Scientist: The target is a DUF4325 domain-containing protein from Bacteroidales: MCTINIKEVLESQNSLPNAGKILYNTIVDAIASDDKVVANMEGVSSLPSVFLNVSIGKIIDEYDMETLKSHIMFSKITRHQADRLKDYLLRYNQSPRSVSELK

The starting antibody Fv, numbered sequentially along each chain, is: VH: EVQLVQSGAEVKKPGESLKISCKGSGYLLIQAPIGWVRQMPGKGLEWMGYINPFFDYTRYSEKFKVQVTISADKSISTAYLQWSSLKASDTAMYYCARELQRINPDSGDHVWGQGTLVTVSS VL: DIVMTQTPLSLSVTPGQPASISCRSSQSLLTSSGNNMLHWYLQKPGQSPQLLIYEASNRFSGVPDRFSGSGSGTDFTLKISRVEAEDVGVYYCMQTRTQRSTFGQGTKVEIK

Folding the sequences together gives this model.
Amino acid sequence: MCTINIKEVLESQNSLPNAGKILYNTIVDAIASDDKVVANMEGVSSLPSVFLNVSIGKIIDEYDMETLKSHIMFSKITRHQADRLKDYLLRYNQSPRSVSELK
Amino acid sequence: EVQLVQSGAEVKKPGESLKISCKGSGYLLIQAPIGWVRQMPGKGLEWMGYINPFFDYTRYSEKFKVQVTISADKSISTAYLQWSSLKASDTAMYYCARELQRINPDSGDHVWGQGTLVTVSS
Amino acid sequence: DIVMTQTPLSLSVTPGQPASISCRSSQSLLTSSGNNMLHWYLQKPGQSPQLLIYEASNRFSGVPDRFSGSGSGTDFTLKISRVEAEDVGVYYCMQTRTQRSTFGQGTKVEIK
């Protein structure tokens, strides 16, 4: 599975953990096949922490940040949505960075 | 309209450094990866690698992994291809392209730059 | 890395006649979703490459219907039903099944 519509997933599920599990499983499948998830962000109004914890947060916890970075991209993302995701991800940024990731 | 505009042609000597650019417009750079492709004179296309500017994550072809550096500056919507020490065998046309790794069927966003000719000679 | 092999490497065609180009991969390009991550590009003389066919068989926007793609797994074909003068250039297959994409060697198509 290579493309996932985040707005549709959030709207189709009766709970945020269930929506998050759909994204999580999509990323796991991509990891297993050396593929990338294209997460379409069009129309997403919010990104609740419960959804993120069960999806991208769980990927970082079970694998690592580099595995997340190498297996997902965010199409149609707005600056506001990008800022929200980067703010969420700050909790994992606690060591000096490489030259390509300078603070 | 989505566009990728590359820096101009370069004439260099072996051992010199070089950084060529690919500036995106009509979209946010973080929305899509930027890939780089080499074409040596009279030869075919060779995929070099990409950057995902959202994460500053890079992936390289094994052939180019130690030969070039791919980077981006999101503040000016620009991706870069860089050599620390050029060789005559680096003489080629270099293209950047948007979404090279994942083609989006519903978008006109699959865009190539015009190419940057790099000539390395004594 | 996945090796992509094109045949023929060169093709000379009379205008109005069909042309066929083969691309074979060293590994299956089929995803678990049933998509073949194989794409066809044309590079006309002096131009950047342009996309013709994506995911084996889908024509990209604005591509004439004389271009068609077929195949699955490891064997793929690009067909031009009637070659026109504007179709000259080098045709490349490219895989994106993995994150390390690869091109075929190219097939140069000439008139006559």

Colleague: Every structure and outcome here comes from computation, with nothing measured in a lab.

Scientist: What happens on mutating VH phenylalanine 55 to tryptophan, in CDR-H2?

Colleague: That is expected to help. VH Phe55 lies against target Leu68, Lys69, Ile72 and Phe74. Tryptophan keeps those neighbours, reaches target Leu89 and hydrogen bonds to the backbone of target Ile72. The larger ring probably fills this mostly hydrophobic patch better. This design becomes the parent, on which the next step builds.

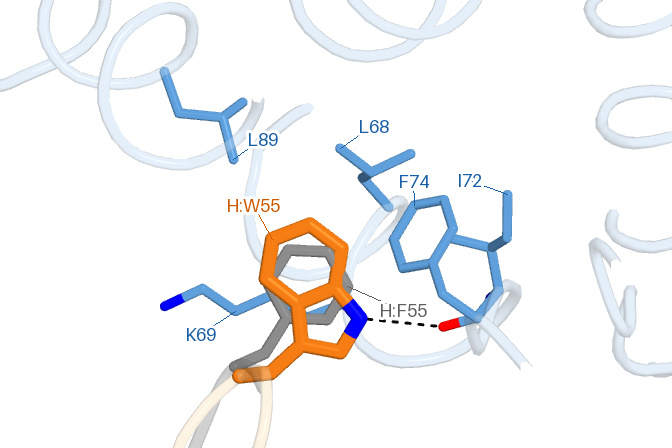
VH phenylalanine 55 to tryptophan, with the old side chain gray, the new one orange, and target Leu68, Lys69, Ile72, Phe74 and Leu89 blue. Dashes in these pictures mark polar contacts in a single prediction; the description keeps to bonds found in a majority of the models.

Scientist: What about VH arginine 102 to tryptophan in CDR-H3, together with VL glutamine 99 to asparagine in CDR-L3?

Colleague: The predicted effect is positive, and both join the parent. VH Arg102 touches only target Met1, whereas tryptophan also spreads over Lys36, Ser70, His71, Ile72 and Met73. The shorter VL Asn99 gives up contact with target Lys36 and a hydrogen bond to the Ser70 backbone. The broad ring is a plausible source of the gain, but this step cannot separate the two mutations.

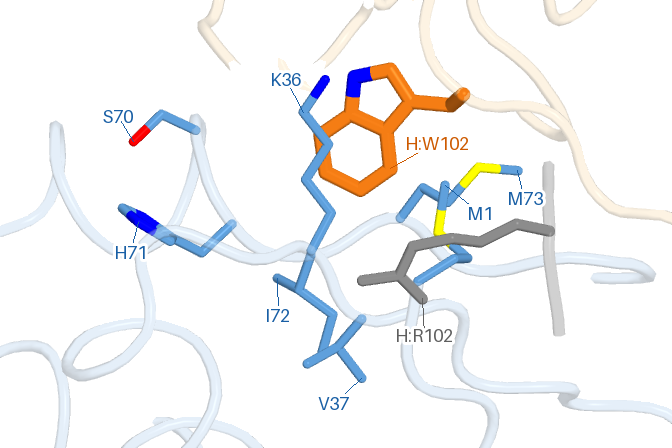
VH arginine 102 to tryptophan near target Met1, Lys36, His71 and Met73, with the old binder laid onto the new pose.

Scientist: And VH leucine 28 to histidine in CDR-H1, with VH isoleucine 103 to valine in CDR-H3?

Colleague: The pair is expected to hurt, so the parent stays. VH Leu28 rests against target Thr78 and Arg79; histidine hydrogen bonds to Arg79 but loses Thr78. VH residue 103 only grazes target Met1 either way. The new bond may not repay the lost packing, though either mutation could be responsible.

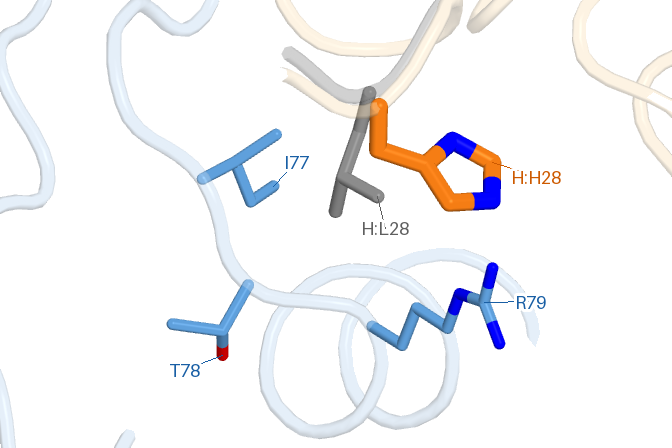
VH leucine 28 to histidine beside target Ile77, Thr78 and Arg79.

Scientist: How does VH tryptophan 102 to asparagine fare?

Colleague: It is predicted to diminish binding and is dropped. Asparagine keeps target Met1 and Met73 but loses Lys36 and the stretch from Ser70 to Ile72. Hydrogen bonds from the VH Gln101 backbone to target Lys36, and from VL Ser33 to target Asp35, also disappear. The ring seems both to cover surface and to steady its neighbours.

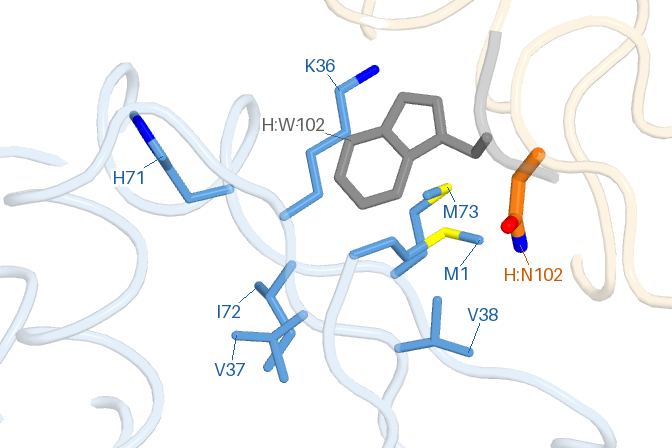
VH tryptophan 102 to asparagine near target Met1, Lys36, His71 and Met73.

Scientist: What does VH leucine 28 to isoleucine do?

Colleague: The predicted effect is negative, and leucine stays. Isoleucine loses target Thr78 and Arg79 and finds no lasting replacement. Both side chains are hydrophobic and equal in size, so shape is the likely cause: isoleucine branches closer to the backbone.

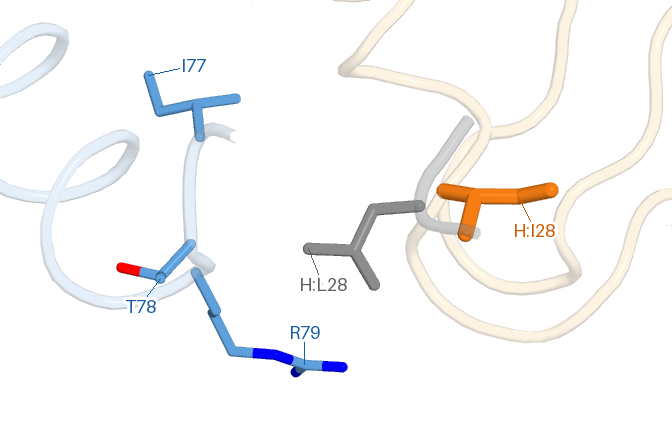
VH leucine 28 to isoleucine beside target Ile77, Thr78 and Arg79.

Scientist: Also in CDR-H1, what about VH glutamine 31 to tyrosine?

Colleague: It is strongly disfavored by the calculation and is not kept. VH Gln31 lies along target Lys76 and Ile77 and hydrogen bonds to the Ile77 backbone. Tyrosine meets target Ile77, Arg79 and Ala82 without that bond, while VH Leu28 loses target Arg79 and VH Ile30 loses target Ile77. The ring appears to displace its own loop neighbours as well as removing a polar anchor.

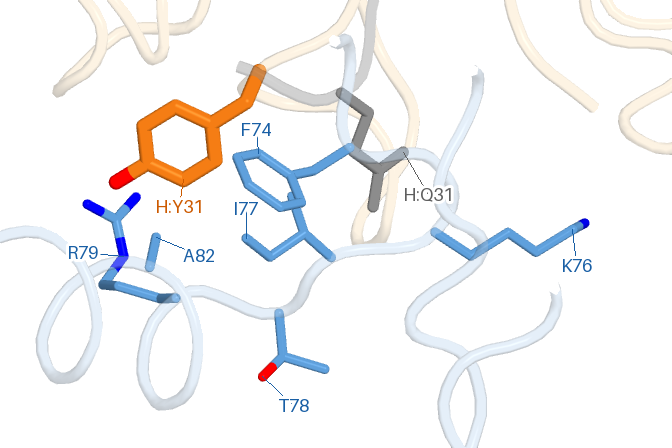
VH glutamine 31 to tyrosine near target Lys76, Ile77, Arg79 and Ala82.

Scientist: And VH phenylalanine 54 to tryptophan, in CDR-H2?

Colleague: This is predicted to be very damaging, so phenylalanine remains. VH Phe54 nestles among target Phe74, Ile77, Ala82 and Leu85. With tryptophan, the antibody cannot be placed reliably on the target, so the new contacts are unknown. This hydrophobic pocket may have room only for the smaller ring.

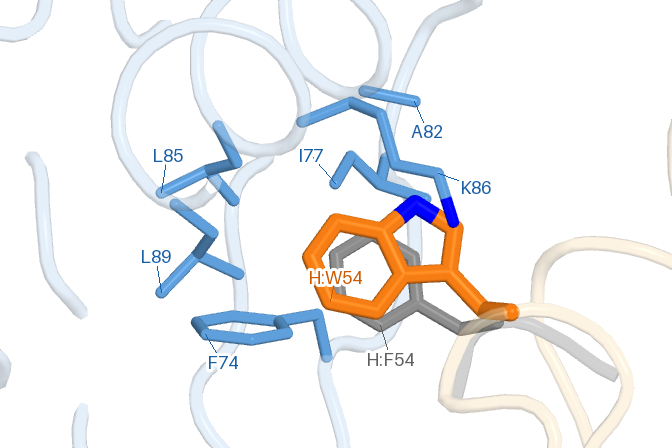
VH phenylalanine 54 to tryptophan, with target Phe74, Ile77, Ala82 and Leu85.

Scientist: Suppose VH tryptophan 55 to phenylalanine comes with VH tryptophan 102 to glutamine?

Colleague: Together they are expected to hurt greatly, and neither is kept. VH Phe55 loses target Leu68, Leu89 and the bond to the Ile72 backbone. VH Gln102 touches target Met1, Val38 and Met73 and bonds to the Phe74 backbone, but leaves Lys36 and Ser70 through Ile72. New contacts elsewhere, such as VH Tyr50 against target Met73, apparently cannot make up for shrinking both side chains.

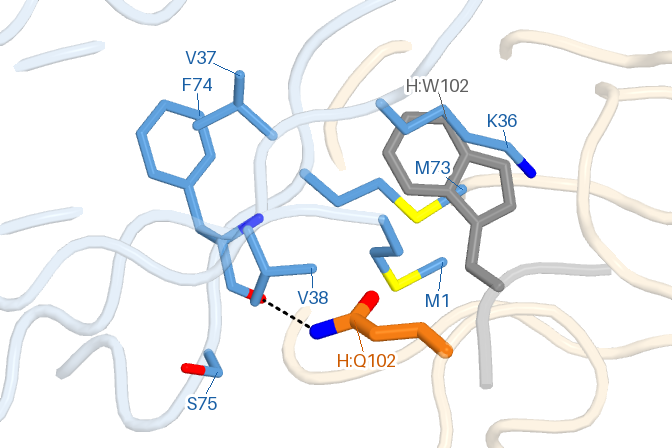
VH tryptophan 102 to glutamine near target Met1, Val38, Met73 and Phe74.

Scientist: What comes of VH tryptophan 55 to lysine?

Colleague: Binding is predicted to diminish sharply, and the parent stands. No trustworthy bound arrangement emerges. A flexible, charged chain is presumably a poor substitute for a ring among target Leu68, Ile72, Phe74 and Leu89.

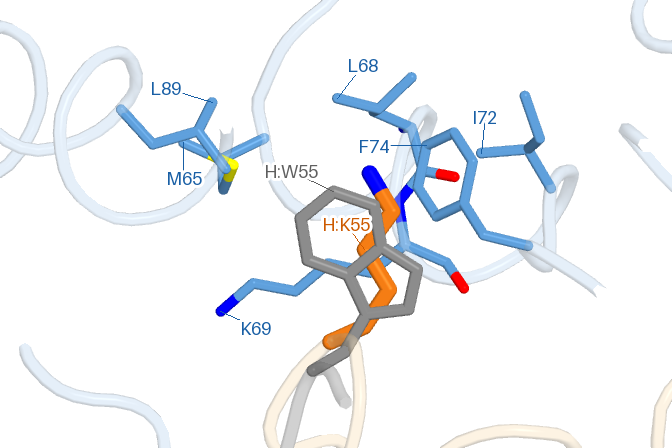
VH tryptophan 55 to lysine, laid onto the parent's pose, with target Leu68, Lys69, Ile72, Phe74 and Leu89.

Scientist: And the opposite charge, VH tryptophan 55 to glutamate?

Colleague: The predicted effect is strongly negative, so tryptophan stays. Again the complex is too uncertain to read. Target Lys69 might look like a partner for glutamate, but both charges fare badly, which suggests that the site mainly needs hydrophobic bulk.

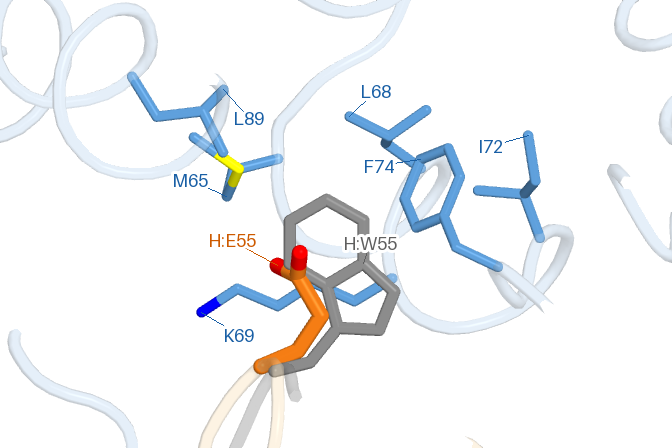
VH tryptophan 55 to glutamate, laid onto the parent's pose, with target Leu68, Lys69, Ile72, Phe74 and Leu89.

Scientist: How about VH proline 33 to methionine, in CDR-H1?

Colleague: It is predicted to be highly damaging and is discarded. VH Pro33 sits against target Met73, which methionine only brushes despite its length. VH Trp55 also loses its packing against target Ile72, as does VL Arg97 against target Asp34. Compact, rigid proline may let the surrounding loops seat closely.

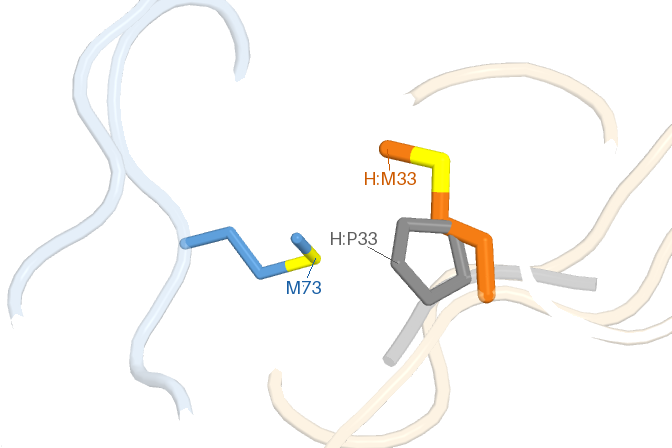
VH proline 33 to methionine beside target Met73.

Scientist: Over in CDR-L1, what does VL serine 33 to threonine do?

Colleague: It is predicted to be tolerated, with essentially no change, and the parent keeps serine. The hydrogen bond to target Asp35 gives way to glancing contact with target Cys2 and Asp35. That bond therefore seems to contribute little by itself.

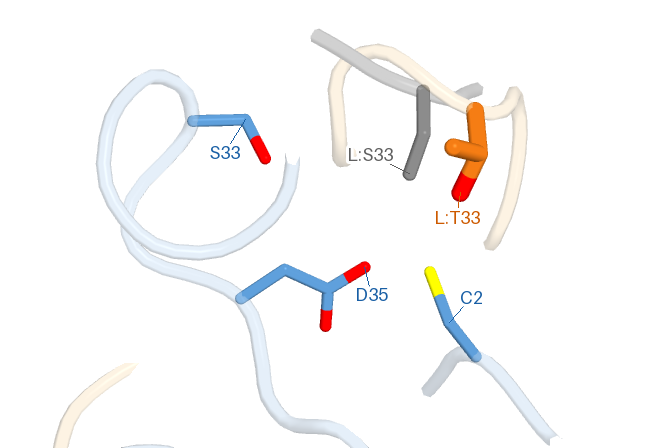
VL serine 33 to threonine near target Cys2, Ser33 and Asp35.

Scientist: What about VH proline 33 to tryptophan, plus VH glutamine 101 to glutamate in CDR-H3?

Colleague: The calculation heavily disfavors the pair, and neither carries forward. In the parent, VH Pro33 meets target Met73 and the VH Gln101 backbone bonds to target Lys36; the variant has no dependable placement to compare. Crowding at VH position 33 would fit the methionine result, but the glutamate's share is unknown.

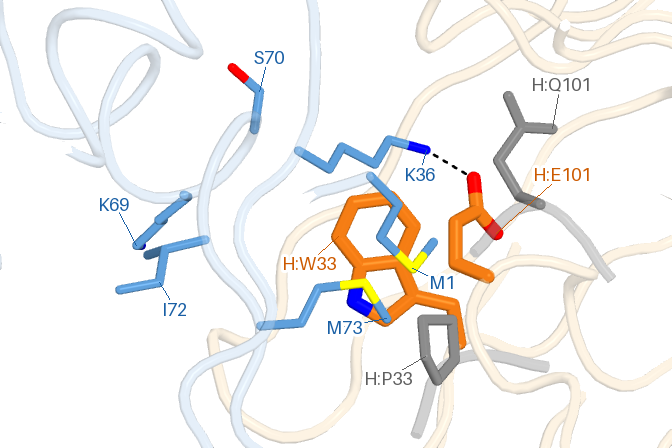
VH proline 33 to tryptophan and VH glutamine 101 to glutamate, with target Lys36, Ile72 and Met73.

Scientist: And VH tryptophan 102 to glutamine on its own?

Colleague: That is expected to hurt, leaving the parent unchanged. Glutamine touches target Met1, Val38 and Met73 but, like asparagine, loses Lys36 and Ser70 through Ile72, along with the same hydrogen bonds elsewhere. The setback is smaller than when VH Phe55 accompanies it, which supports a separate contribution from each tryptophan.

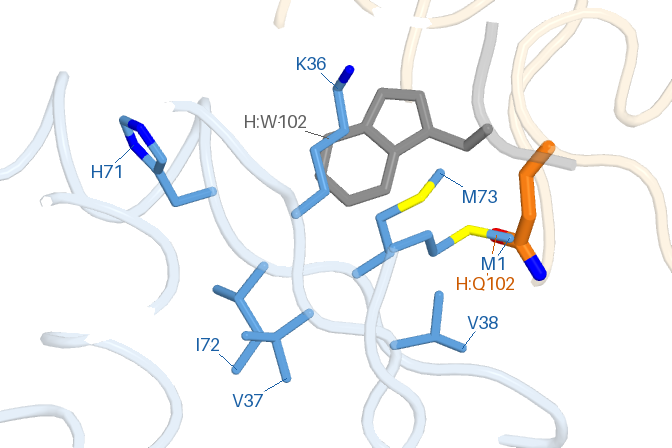
VH tryptophan 102 to glutamine near target Met1, Lys36, Val38 and Met73.

Scientist: What follows from VL arginine 97 to lysine, in CDR-L3?

Colleague: It is predicted to boost binding and enters the parent. Arginine makes a salt bridge with target Asp34 and bonds to the backbones of target Ser33 and Asp34, while lysine hardly reaches Asp34. Elsewhere, VL Asn35 gains a hydrogen bond to target Asp35 and VL Glu55 gains one to the target Met1 backbone, though VH Gln101 loses its bond to target Lys36. Perhaps VL settles more comfortably, but the contacts do not clearly explain the gain.

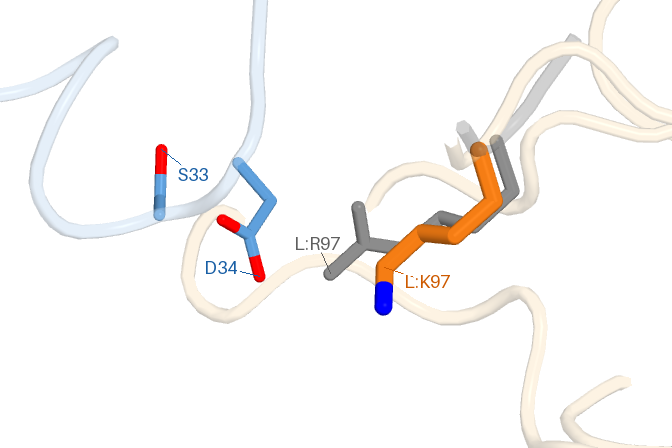
VL arginine 97 to lysine beside target Ser33 and Asp34.

Scientist: How does VH alanine 32 to isoleucine fare, in CDR-H1?

Colleague: Its predicted effect is negative, so alanine stays. VH Ala32 just skims target Met73, and isoleucine makes no consistent target contact. VH Leu28, Ile30 and Trp102 lose target Thr78, Ile77 and Met1, respectively. The added bulk probably shifts the loops.

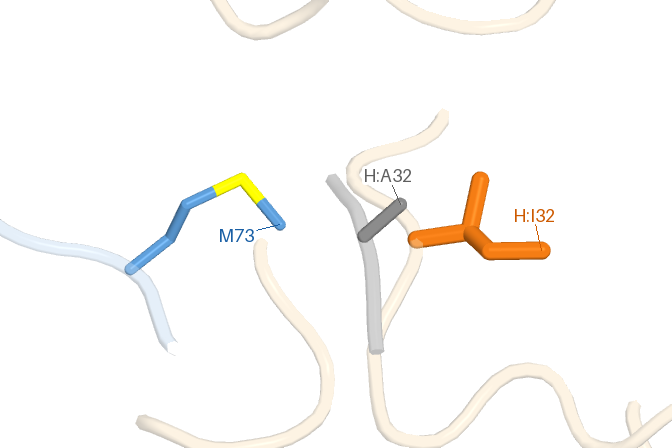
VH alanine 32 to isoleucine near target Met73.

Scientist: Which design comes out best overall?

Colleague: The one combining VH phenylalanine 55 to tryptophan, VH arginine 102 to tryptophan, VL glutamine 99 to asparagine and VL arginine 97 to lysine. The calculation favors it far above the start, and its interface is predicted with confidence.

Its sequence is: VH: EVQLVQSGAEVKKPGESLKISCKGSGYLLIQAPIGWVRQMPGKGLEWMGYINPFWDYTRYSEKFKVQVTISADKSISTAYLQWSSLKASDTAMYYCARELQWINPDSGDHVWGQGTLVTVSS VL: DIVMTQTPLSLSVTPGQPASISCRSSQSLLTSSGNNMLHWYLQKPGQSPQLLIYEASNRFSGVPDRFSGSGSGTDFTLKISRVEAEDVGVYYCMQTKTNRSTFGQGTKVEIK

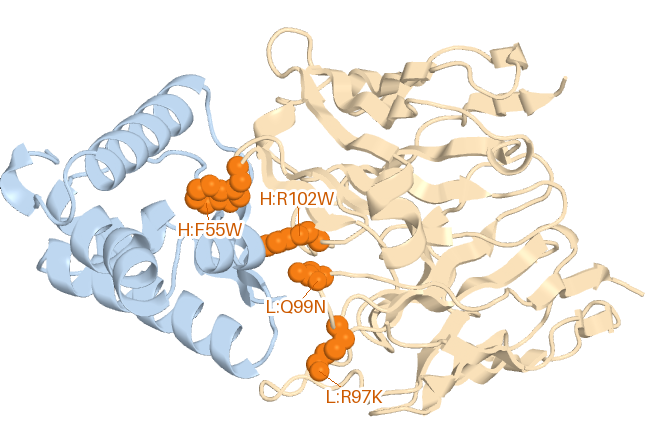
The whole final complex, with the target pale blue, the binder pale orange and side chains that differ from the start as orange spheres.

Scientist: So what does this target want from a binder?

Colleague: The predictions favor aromatic side chains sized to each patch: VH Trp55 against target Leu68, Ile72, Phe74 and Leu89, VH Trp102 across target Met1, Lys36 and Ser70 through Met73, and the smaller VH Phe54 by target Ile77, Ala82 and Leu85. In CDR-H1, they favor VH Leu28 against target Thr78 and Arg79, VH Gln31 bonded to the target Ile77 backbone, and compact VH Ala32 and Pro33 near target Met73.

VL supplies mostly polar contacts that appear more adaptable, with serine or threonine acceptable at VL position 33 and lysine preferred to arginine at VL position 97. In VH, the predictions argue against charge at 55, smaller polar residues at 102, isoleucine at 28, and extra bulk at 31, 32, 33 or 54.